# Designing a minibinder for a BRCT domain-containing protein

The target is a BRCT domain-containing protein from Synechococcales.

Target sequence: MTINSKISTNSEASDWNPSTVPINTEAFAGLTVVITGKLLCLERADAELLVERAGGSATGSVSGKTDVLVAGDKAGSKLEKAKGLGIEILDEKAFIAKLGIVIP

Starting minibinder: NELEEIEKILYELLDKLEDFLFDIIDEFFEKYKDKFSSEYLYELKRILKRIVDKIIDFLYRIIYKFFEALQ

A model of the two together, with the target as the first chain:
């Protein structure tokens, strides 16, 4: 409940906007990233924007081109497919940490 | 049990629906990528994806509350 609605009011979090929040812009440089499942802190559209700002390419489907899967809660068949293809898997906390975001 | 399996299937269907809608949005804007300002297309693509997110979140919440009430 308090995750997104309160972050923008703090001095460090007052700029919580996926377009402007400071990130490591090379965190996903040249990588293809899929986001699946229900994220707790981020909306999927915002997570995809952040991947693109970090030099990556956000796609909706796991394929042989996928380098990283970000798995939220209730990630289903896409997670299983990523495991079968040997794709790197990050949970939401690891995703946020890789971007260098200090909101949680 | 059967209720938990049905609930899981519904969440998987929502995930697939979200993927399908995001794929359509991505393919549409990729087609026009070279013909219009990328800044305009990017903003519109983001808006459409946020609309999809809100719809999917609403459906997820309905499913969650429905199965919570049965248990």
């Amino acid at each position: 409940m308090t995750i997104n609605s309160k972050i923008s009011t703090n001095s460090e979090a007052s700029d919580w906007n996926p377009s402007t929040v400071p990130i490591n812009t090379e965190a996903f440089a040249g990588l293809t990233v899929v986001i699946t499942g229900k994220l707790l802190c981020l909306e999927r559209a915002d997570a995809e924007l952040l991947v693109e700002r970090a030099g990556g390419s956000a796609t909706g489907s796991v394929s042989g081109k996928t380098d990283v899967l970000v798995a939220g809660d209730k990630a289903g068949s896409k997670l299983e497919k990523a495991k079968g293809l040997g794709i790197e898997i990050l949970d939401e906390k690891a995703f946020i940490a890789k971007l260098g975001i200090v909101i949680p | 049990n059967e209720l938990e399996e049905i609930e899981k299937i519904l969440y998987e269907l929502l995930d697939k629906l979200e993927d399908f809608l995001f794929d359509i949005i991505d393919e549409f804007f990729e087609k026009y990528k070279d013909k219009f300002s990328s800044e305009y297309l990017y903003e519109l693509k983001r808006i459409l994806k946020r609309i999809v997110d809100k719809i999917i979140d609403f459906l997820y919440r309905i499913i969650y509350k429905f199965f919570e009430a049965l248990q």

However plausible they seem, all structures and binding effects described here are computed predictions, not measurements.

## E12->I/D15->N/F29->I

What do E12->I/D15->N/F29->I, all in the binder's first helix, do to the starting design? Predicted binding is essentially unchanged. Neither sequence can be placed reliably on the target, so there are no contacts to compare. The starting design remains the current lead.

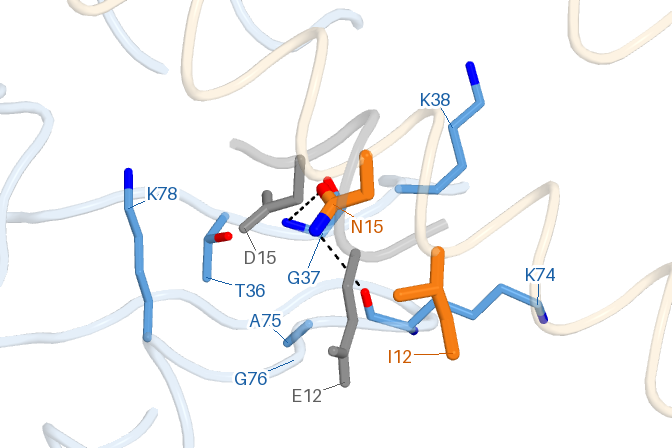
Binder mutations D15->N and E12->I near target T36, G37 and K74, with old side chains in gray, new ones in orange and target residues in blue. Here and below, any dashes link polar atoms that lie close in one sampled model; the discussion ignores those that don't recur across predictions.

## E18->W

Does a large aromatic ring in the first helix, E18->W, make a difference? The modelled interface improves, and this design becomes the current lead. The binder now has a defined position, with W18 lying against target K38 and R44. Tryptophan offers a broad surface to those long side chains, which may anchor the helix, though removing the glutamate could also matter.

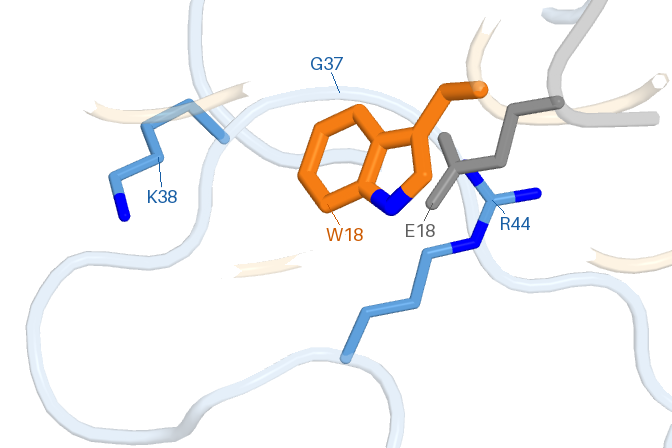
Binder mutation E18->W with target G37, K38 and R44.

## E12->I/D15->N/Y60->R/R61->Y

How does the binder respond to E12->I/D15->N/Y60->R/R61->Y, spread over both helices? Predicted affinity decreases, and the mutations are dropped. In the current lead, binder E12 touches target G76 and hydrogen-bonds to S77, binder D15 hydrogen-bonds to target T36, and binder Y60 rests on target K74. Binder R61 has no lasting contact. The mutant has no dependable placement, and no single mutation can be blamed.

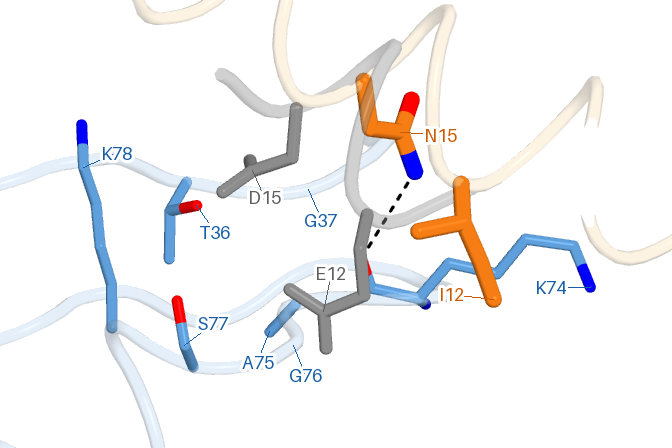
Binder mutations D15->N and E12->I with target T36, G76 and S77.

## D15->Y/D19->G/F22->Y/K54->N

What follows from D15->Y/D19->G/F22->Y/K54->N? The design is predicted to bind far more weakly and is set aside. Besides the bond from binder D15 to target T36, it puts at risk the salt bridges from binder D19 to target R44 and K78, and from binder K54 to target E43. It also alters binder F22, which lies against target R44, A45 and E48. The binding position becomes uncertain, plausibly because charge pairs vanish and glycine loosens the helix.

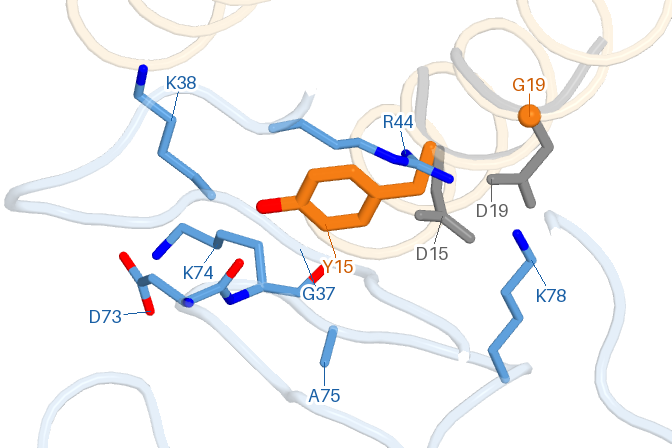
Binder mutations D15->Y and D19->G, laid onto the earlier design's pose, with target R44, K74 and K78.

## D23->E/D57->N

Can the conservative pair D23->E/D57->N shift anything? Predicted binding is improved, giving a new current lead. Binder D23 only brushed target G60 and S61, and E23 makes no consistent contact. In the second helix, position 57 trades a salt bridge with target K38 for a hydrogen bond to target E43, a neighbor that a neutral amide may suit better than an acid. Binder D15 also gains a salt bridge with target R44. The two mutations' contributions cannot be separated.

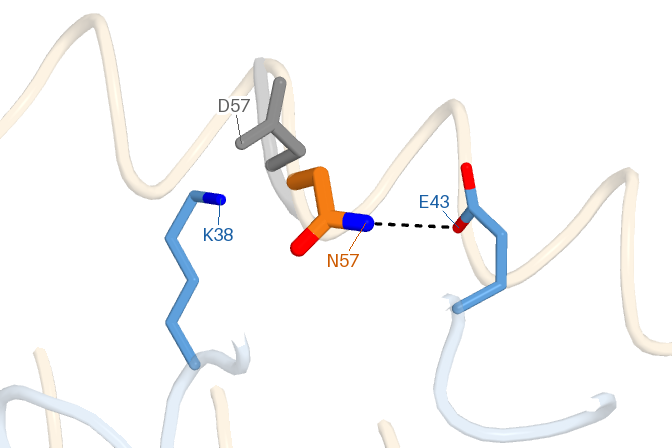
Binder mutation D57->N with target K38 and E43.

## D15->L/R46->F/R50->E/K54->G

What if the binder takes on D15->L/R46->F/R50->E/K54->G? The modelled interface deteriorates sharply, so the current lead stands. Binder D15 was hydrogen-bonded to target T36 and the G37 backbone and paired with R44 and K78, none of which leucine can do. Binder R50 and K54 formed salt bridges with target D46 and E43, respectively, while binder R46 just grazed target L49. Losing so much polar pairing probably explains why the mutant finds no clear position.

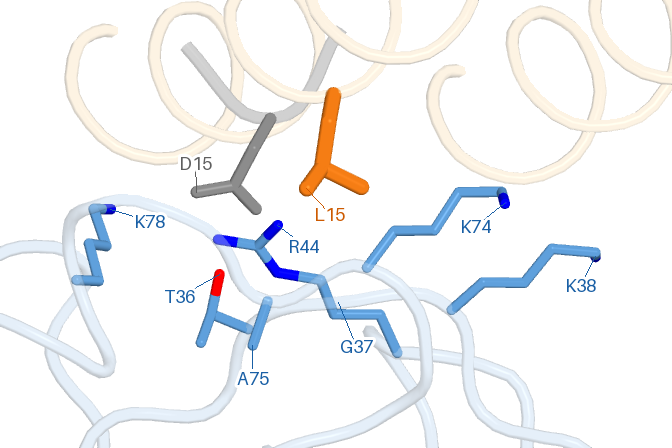
Binder mutation D15->L with target T36, G37, R44 and K78.

## E12->T/D15->Q/Y60->D

Will the polar replacements E12->T/D15->Q/Y60->D serve? This design is expected to be a weaker binder and is not kept. Binder T12 loses the hydrogen bonds to target S77, and Q15 only skims the residues that D15 held. Binder D60 hardly reaches target K38, whereas tyrosine lay against both K38 and K74. Binder R46 gains a salt bridge with target D46, but binder K54 loses its own with target E43. Polarity alone seems insufficient without suitable length and shape.

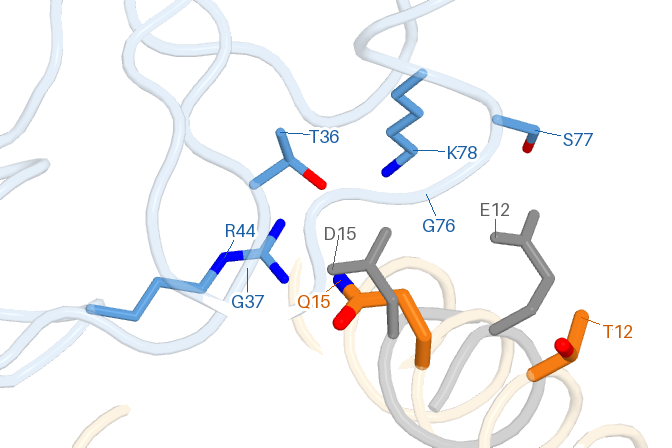
Binder mutations D15->Q and E12->T with target T36, R44, S77 and K78.

## I51->T

What does I51->T, in the second helix, change? Predicted affinity stays about level, and the mutation is not adopted. Neither side chain maintains contact with the target. Elsewhere, a salt bridge forms between binder R46 and target D46 as the one between binder K54 and target E43 disappears, perhaps an even trade.

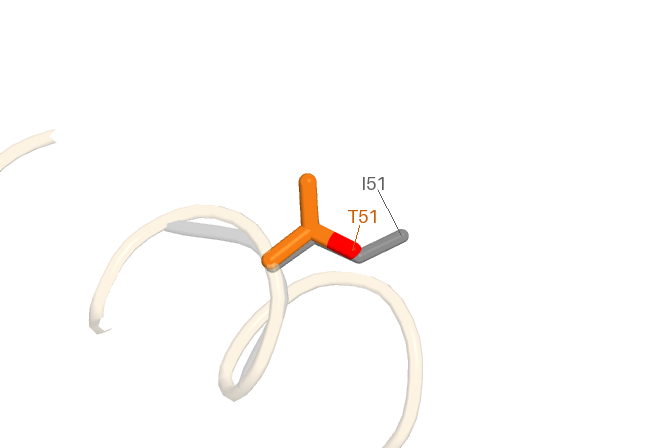
Binder mutation I51->T, with no target residue close enough to be drawn.

## E12->R

How does a lone charge reversal, E12->R, fare? Predicted binding is greatly reduced, and the current lead keeps its glutamate. Binder E12 hydrogen-bonded to the side chain and backbone of target S77; with arginine, the binder no longer docks convincingly. Target K74 and K78 flank this site, so an added positive charge is probably repelled.

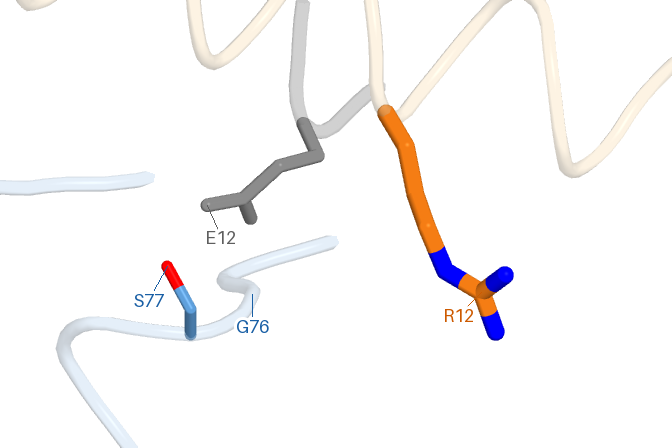
Binder mutation E12->R with target G76 and S77.

## R46->K/Y60->S

What comes of shortening two second-helix side chains with R46->K/Y60->S? The design is expected to be a much weaker binder and is discarded. Binder K46 does settle against target L49 and pair with E52. However, binder S60 gives up the tyrosine's contacts with target K38 and K74, and binder D15 loses its bonds to target T36, G37 and R44. Those losses apparently outweigh the new salt bridge.

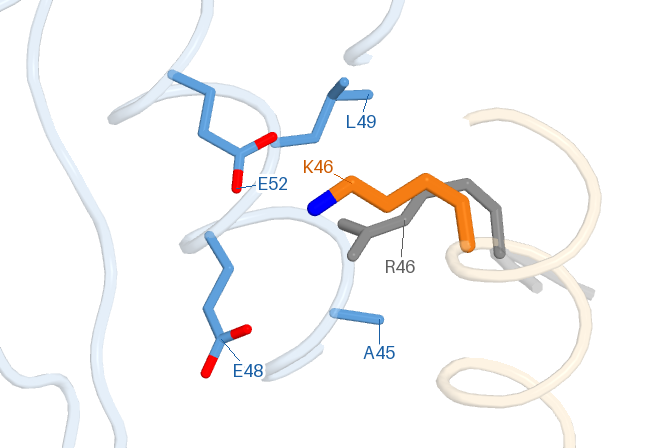
Binder mutation R46->K with target L49 and E52.

## Y60->R

What does Y60->R do by itself? Predicted affinity decreases, leaving the current lead in place. Arginine keeps neither of the tyrosine's contacts with target K38 and K74, possibly because it shares their charge. The effect reaches the first helix, where binder Y11 leaves target K74 and binder D15 loses its hydrogen bonds to target T36 and G37.

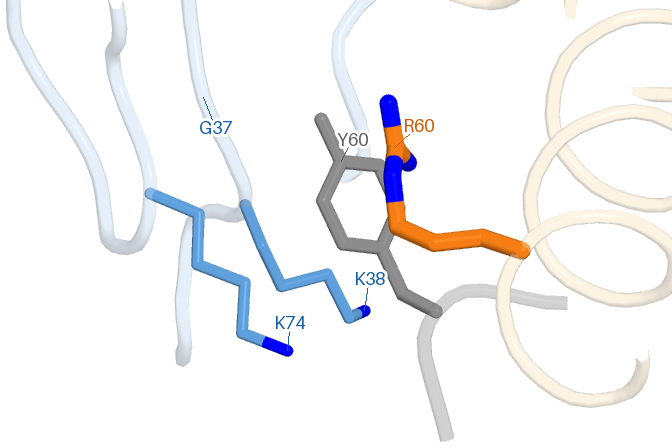
Binder mutation Y60->R with target G37, K38 and K74.

## Y11->L/D15->N/R46->Y

Where does Y11->L/D15->N/R46->Y take the binder? It is predicted to bind more tightly, and all three mutations are carried forward. Binder L11 preserves the contact with target K74. Binder N15 exchanges the aspartate's salt bridges for hydrogen bonds to target R44 and the backbone of G37 and K74, while binder D19 takes over the bond to target T36. Binder Y46 covers target A45 and L49 and hydrogen-bonds to D46, where arginine made only glancing contact with L49.

A ring with a hydroxyl plausibly suits that partly nonpolar helix surface, although the credit belongs to the set. The gain comes despite lost bonds from binder E12 to target S77 and from binder K54 to target E43.

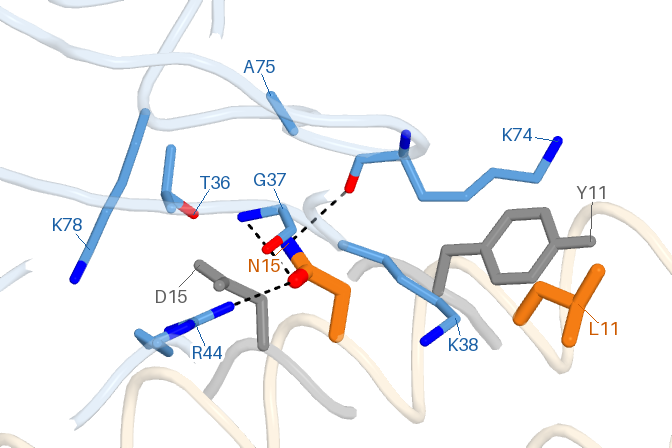
Binder mutations D15->N and Y11->L with target G37, R44 and K74.

## K8->D/W18->Q/F22->Y/Y60->R

What is the net effect of K8->D/W18->Q/F22->Y/Y60->R? Predicted affinity increases, and this design takes over as the current lead. Binder D8 forms a salt bridge with target K74, where lysine had no stable contact. Binder Y22 stays against target R44 and E48 and adds a hydrogen bond to the A45 backbone. Binder N15 bonds to the target D73 backbone in place of G37 and R44.

Binder Q18 only brushes target G37 and R44, giving up the tryptophan's closer fit, and binder R60 touches target K38, as tyrosine did, but now with a like charge. Since Y60->R alone was unfavorable earlier, the other mutations may be compensating for it.

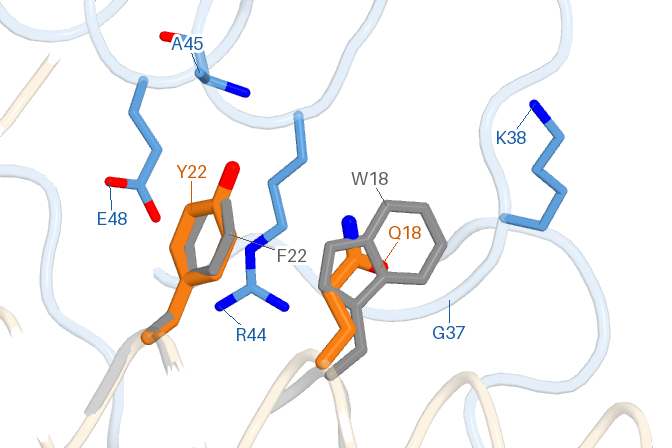
Binder mutations F22->Y and W18->Q with target R44, A45 and E48.

## D19->M/D26->H/K49->D

How do D19->M/D26->H/K49->D, each at a charged position, turn out? Predicted binding is strongly reduced, and none is retained. Binder D19 bonded to target T36, R44 and K78, a role methionine cannot fill. Binder K49 paired with target E48, which aspartate would repel. Replacing binder D26 removes a like charge near E48, but any relief seems to be overwhelmed, as the complex loses its defined arrangement.

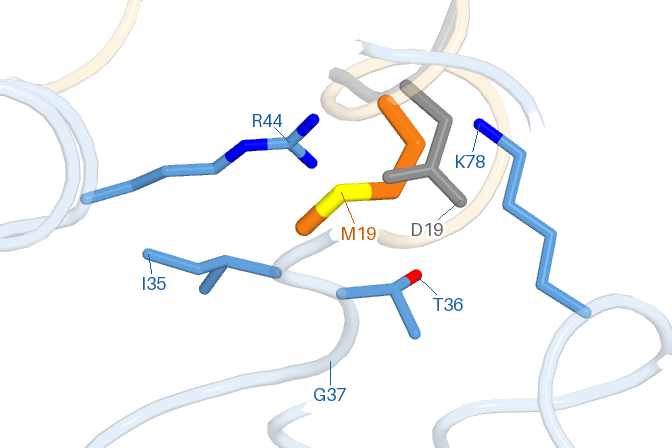
Binder mutation D19->M, laid onto the earlier design's pose, with target T36, R44 and K78.

## Q18->F

What happens when Q18->F returns a ring to this position? The modelled interface deteriorates, so glutamine stays. Binder F18 sits more fully against target R44, but binder D8 fits less closely against target K74, N15 slips off target G37, and binder D53 loses its hydrogen bond to the target R44 backbone. The ring may displace neighboring contacts in this version of the binder, so the earlier gain from tryptophan does not imply a general preference for aromatics.

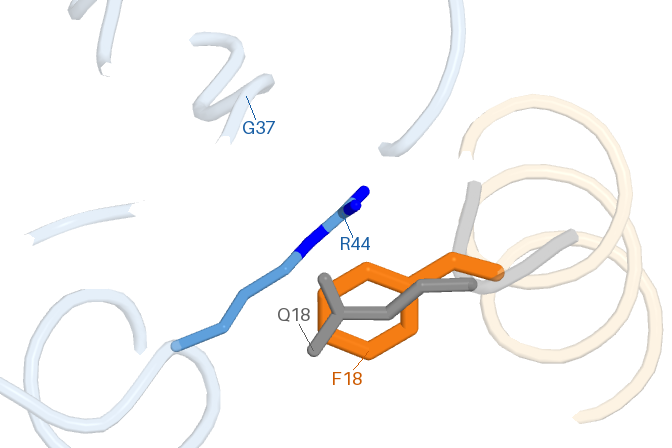
Binder mutation Q18->F with target G37 and R44.

## K16->E

What about reversing a first-helix charge with K16->E? The design is expected to be a stronger binder and becomes the current lead. Lysine had no regular partner, whereas binder E16 touches target G76 and hydrogen-bonds to the side chain and backbone of S77. Binder D19 loses its salt bridge with target K78, apparently an affordable cost. The likely explanation mirrors E12->R: this lysine-flanked site suits an acid better than a base.

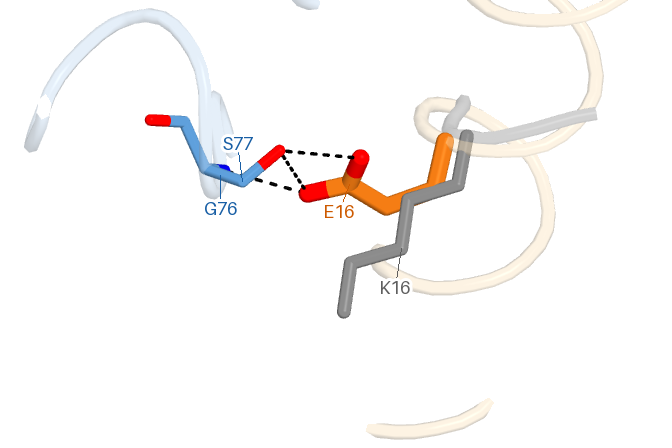
Binder mutation K16->E with target G76 and S77.

## Y32->Q

Does Y32->Q, farther along the first helix, matter? Predicted binding is improved, and the mutation is kept. Neither residue engages the target consistently. Binder Q18 now rests against target R44, but the contacts do not really explain the gain.

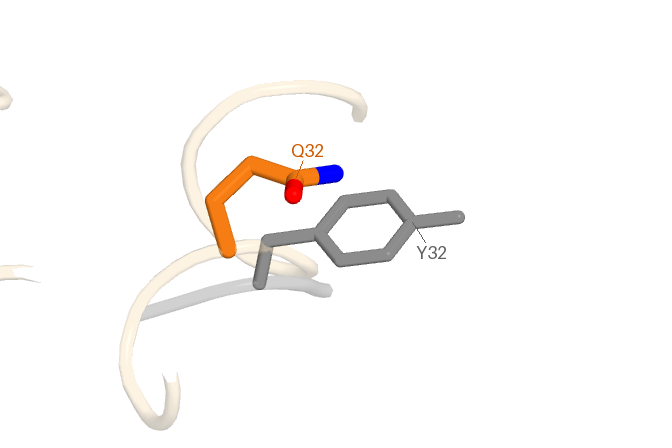
Binder mutation Y32->Q, with no target residue close enough to be drawn.

## The final design

This last design is the best overall and is predicted to bind far more tightly than the start, with a well-defined interface. It carries K8->D/Y11->L/D15->N/K16->E/E18->Q/F22->Y/D23->E/Y32->Q/R46->Y/D57->N/Y60->R.

Final sequence: NELEEIEDILLELLNELQDFLYEIIDEFFEKQKDKFSSEYLYELKYILKRIVDKIINFLRRIIYKFFEALQ

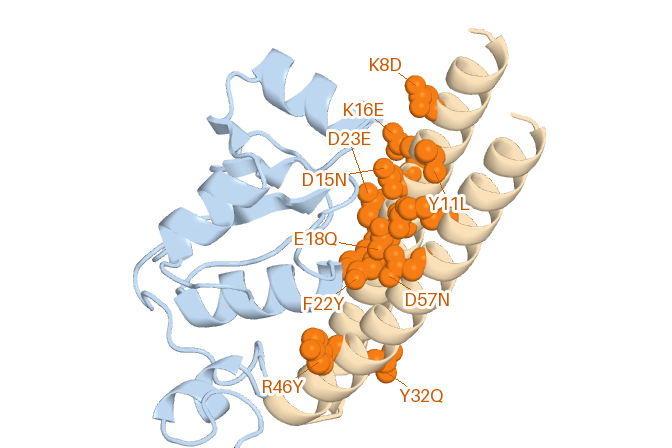
The whole final complex, with the target in pale blue, the binder in pale orange and side chains that differ from the start as orange spheres.

## What this target wants from a binder

The predictions favor an acidic first helix facing the target's basic side. Binder D8 pairs with target K74, E16 bonds to target S77, D19 holds target T36 and R44, and E23 ends up paired with target K78. Single mutations support glutamate over a basic residue at binder positions 12 and 16. Between them, a short polar side chain at 15 reaches the target backbone, with binder L11 resting on target K74. At binder position 18, glutamine is preferred to phenylalanine.

Along the target helix from R44 to E52, the models favor tyrosines at binder positions 22, 42 and 46, which combine broad contact with, at 22 and 46, hydrogen bonds. Binder K49 complements target E48, D53 bonds to the target R44 and A45 backbone, and N57 bonds to target E43. Evidence for these comes from grouped mutations or contacts alone.

The predictions argue against positive charge near target S77 and, less directly, against longer or nonpolar residues at binder position 15 and losing the acid at 19. Small residues at binder position 60 appear only in designs with reduced predicted binding, and tyrosine beat arginine there in the only direct comparison.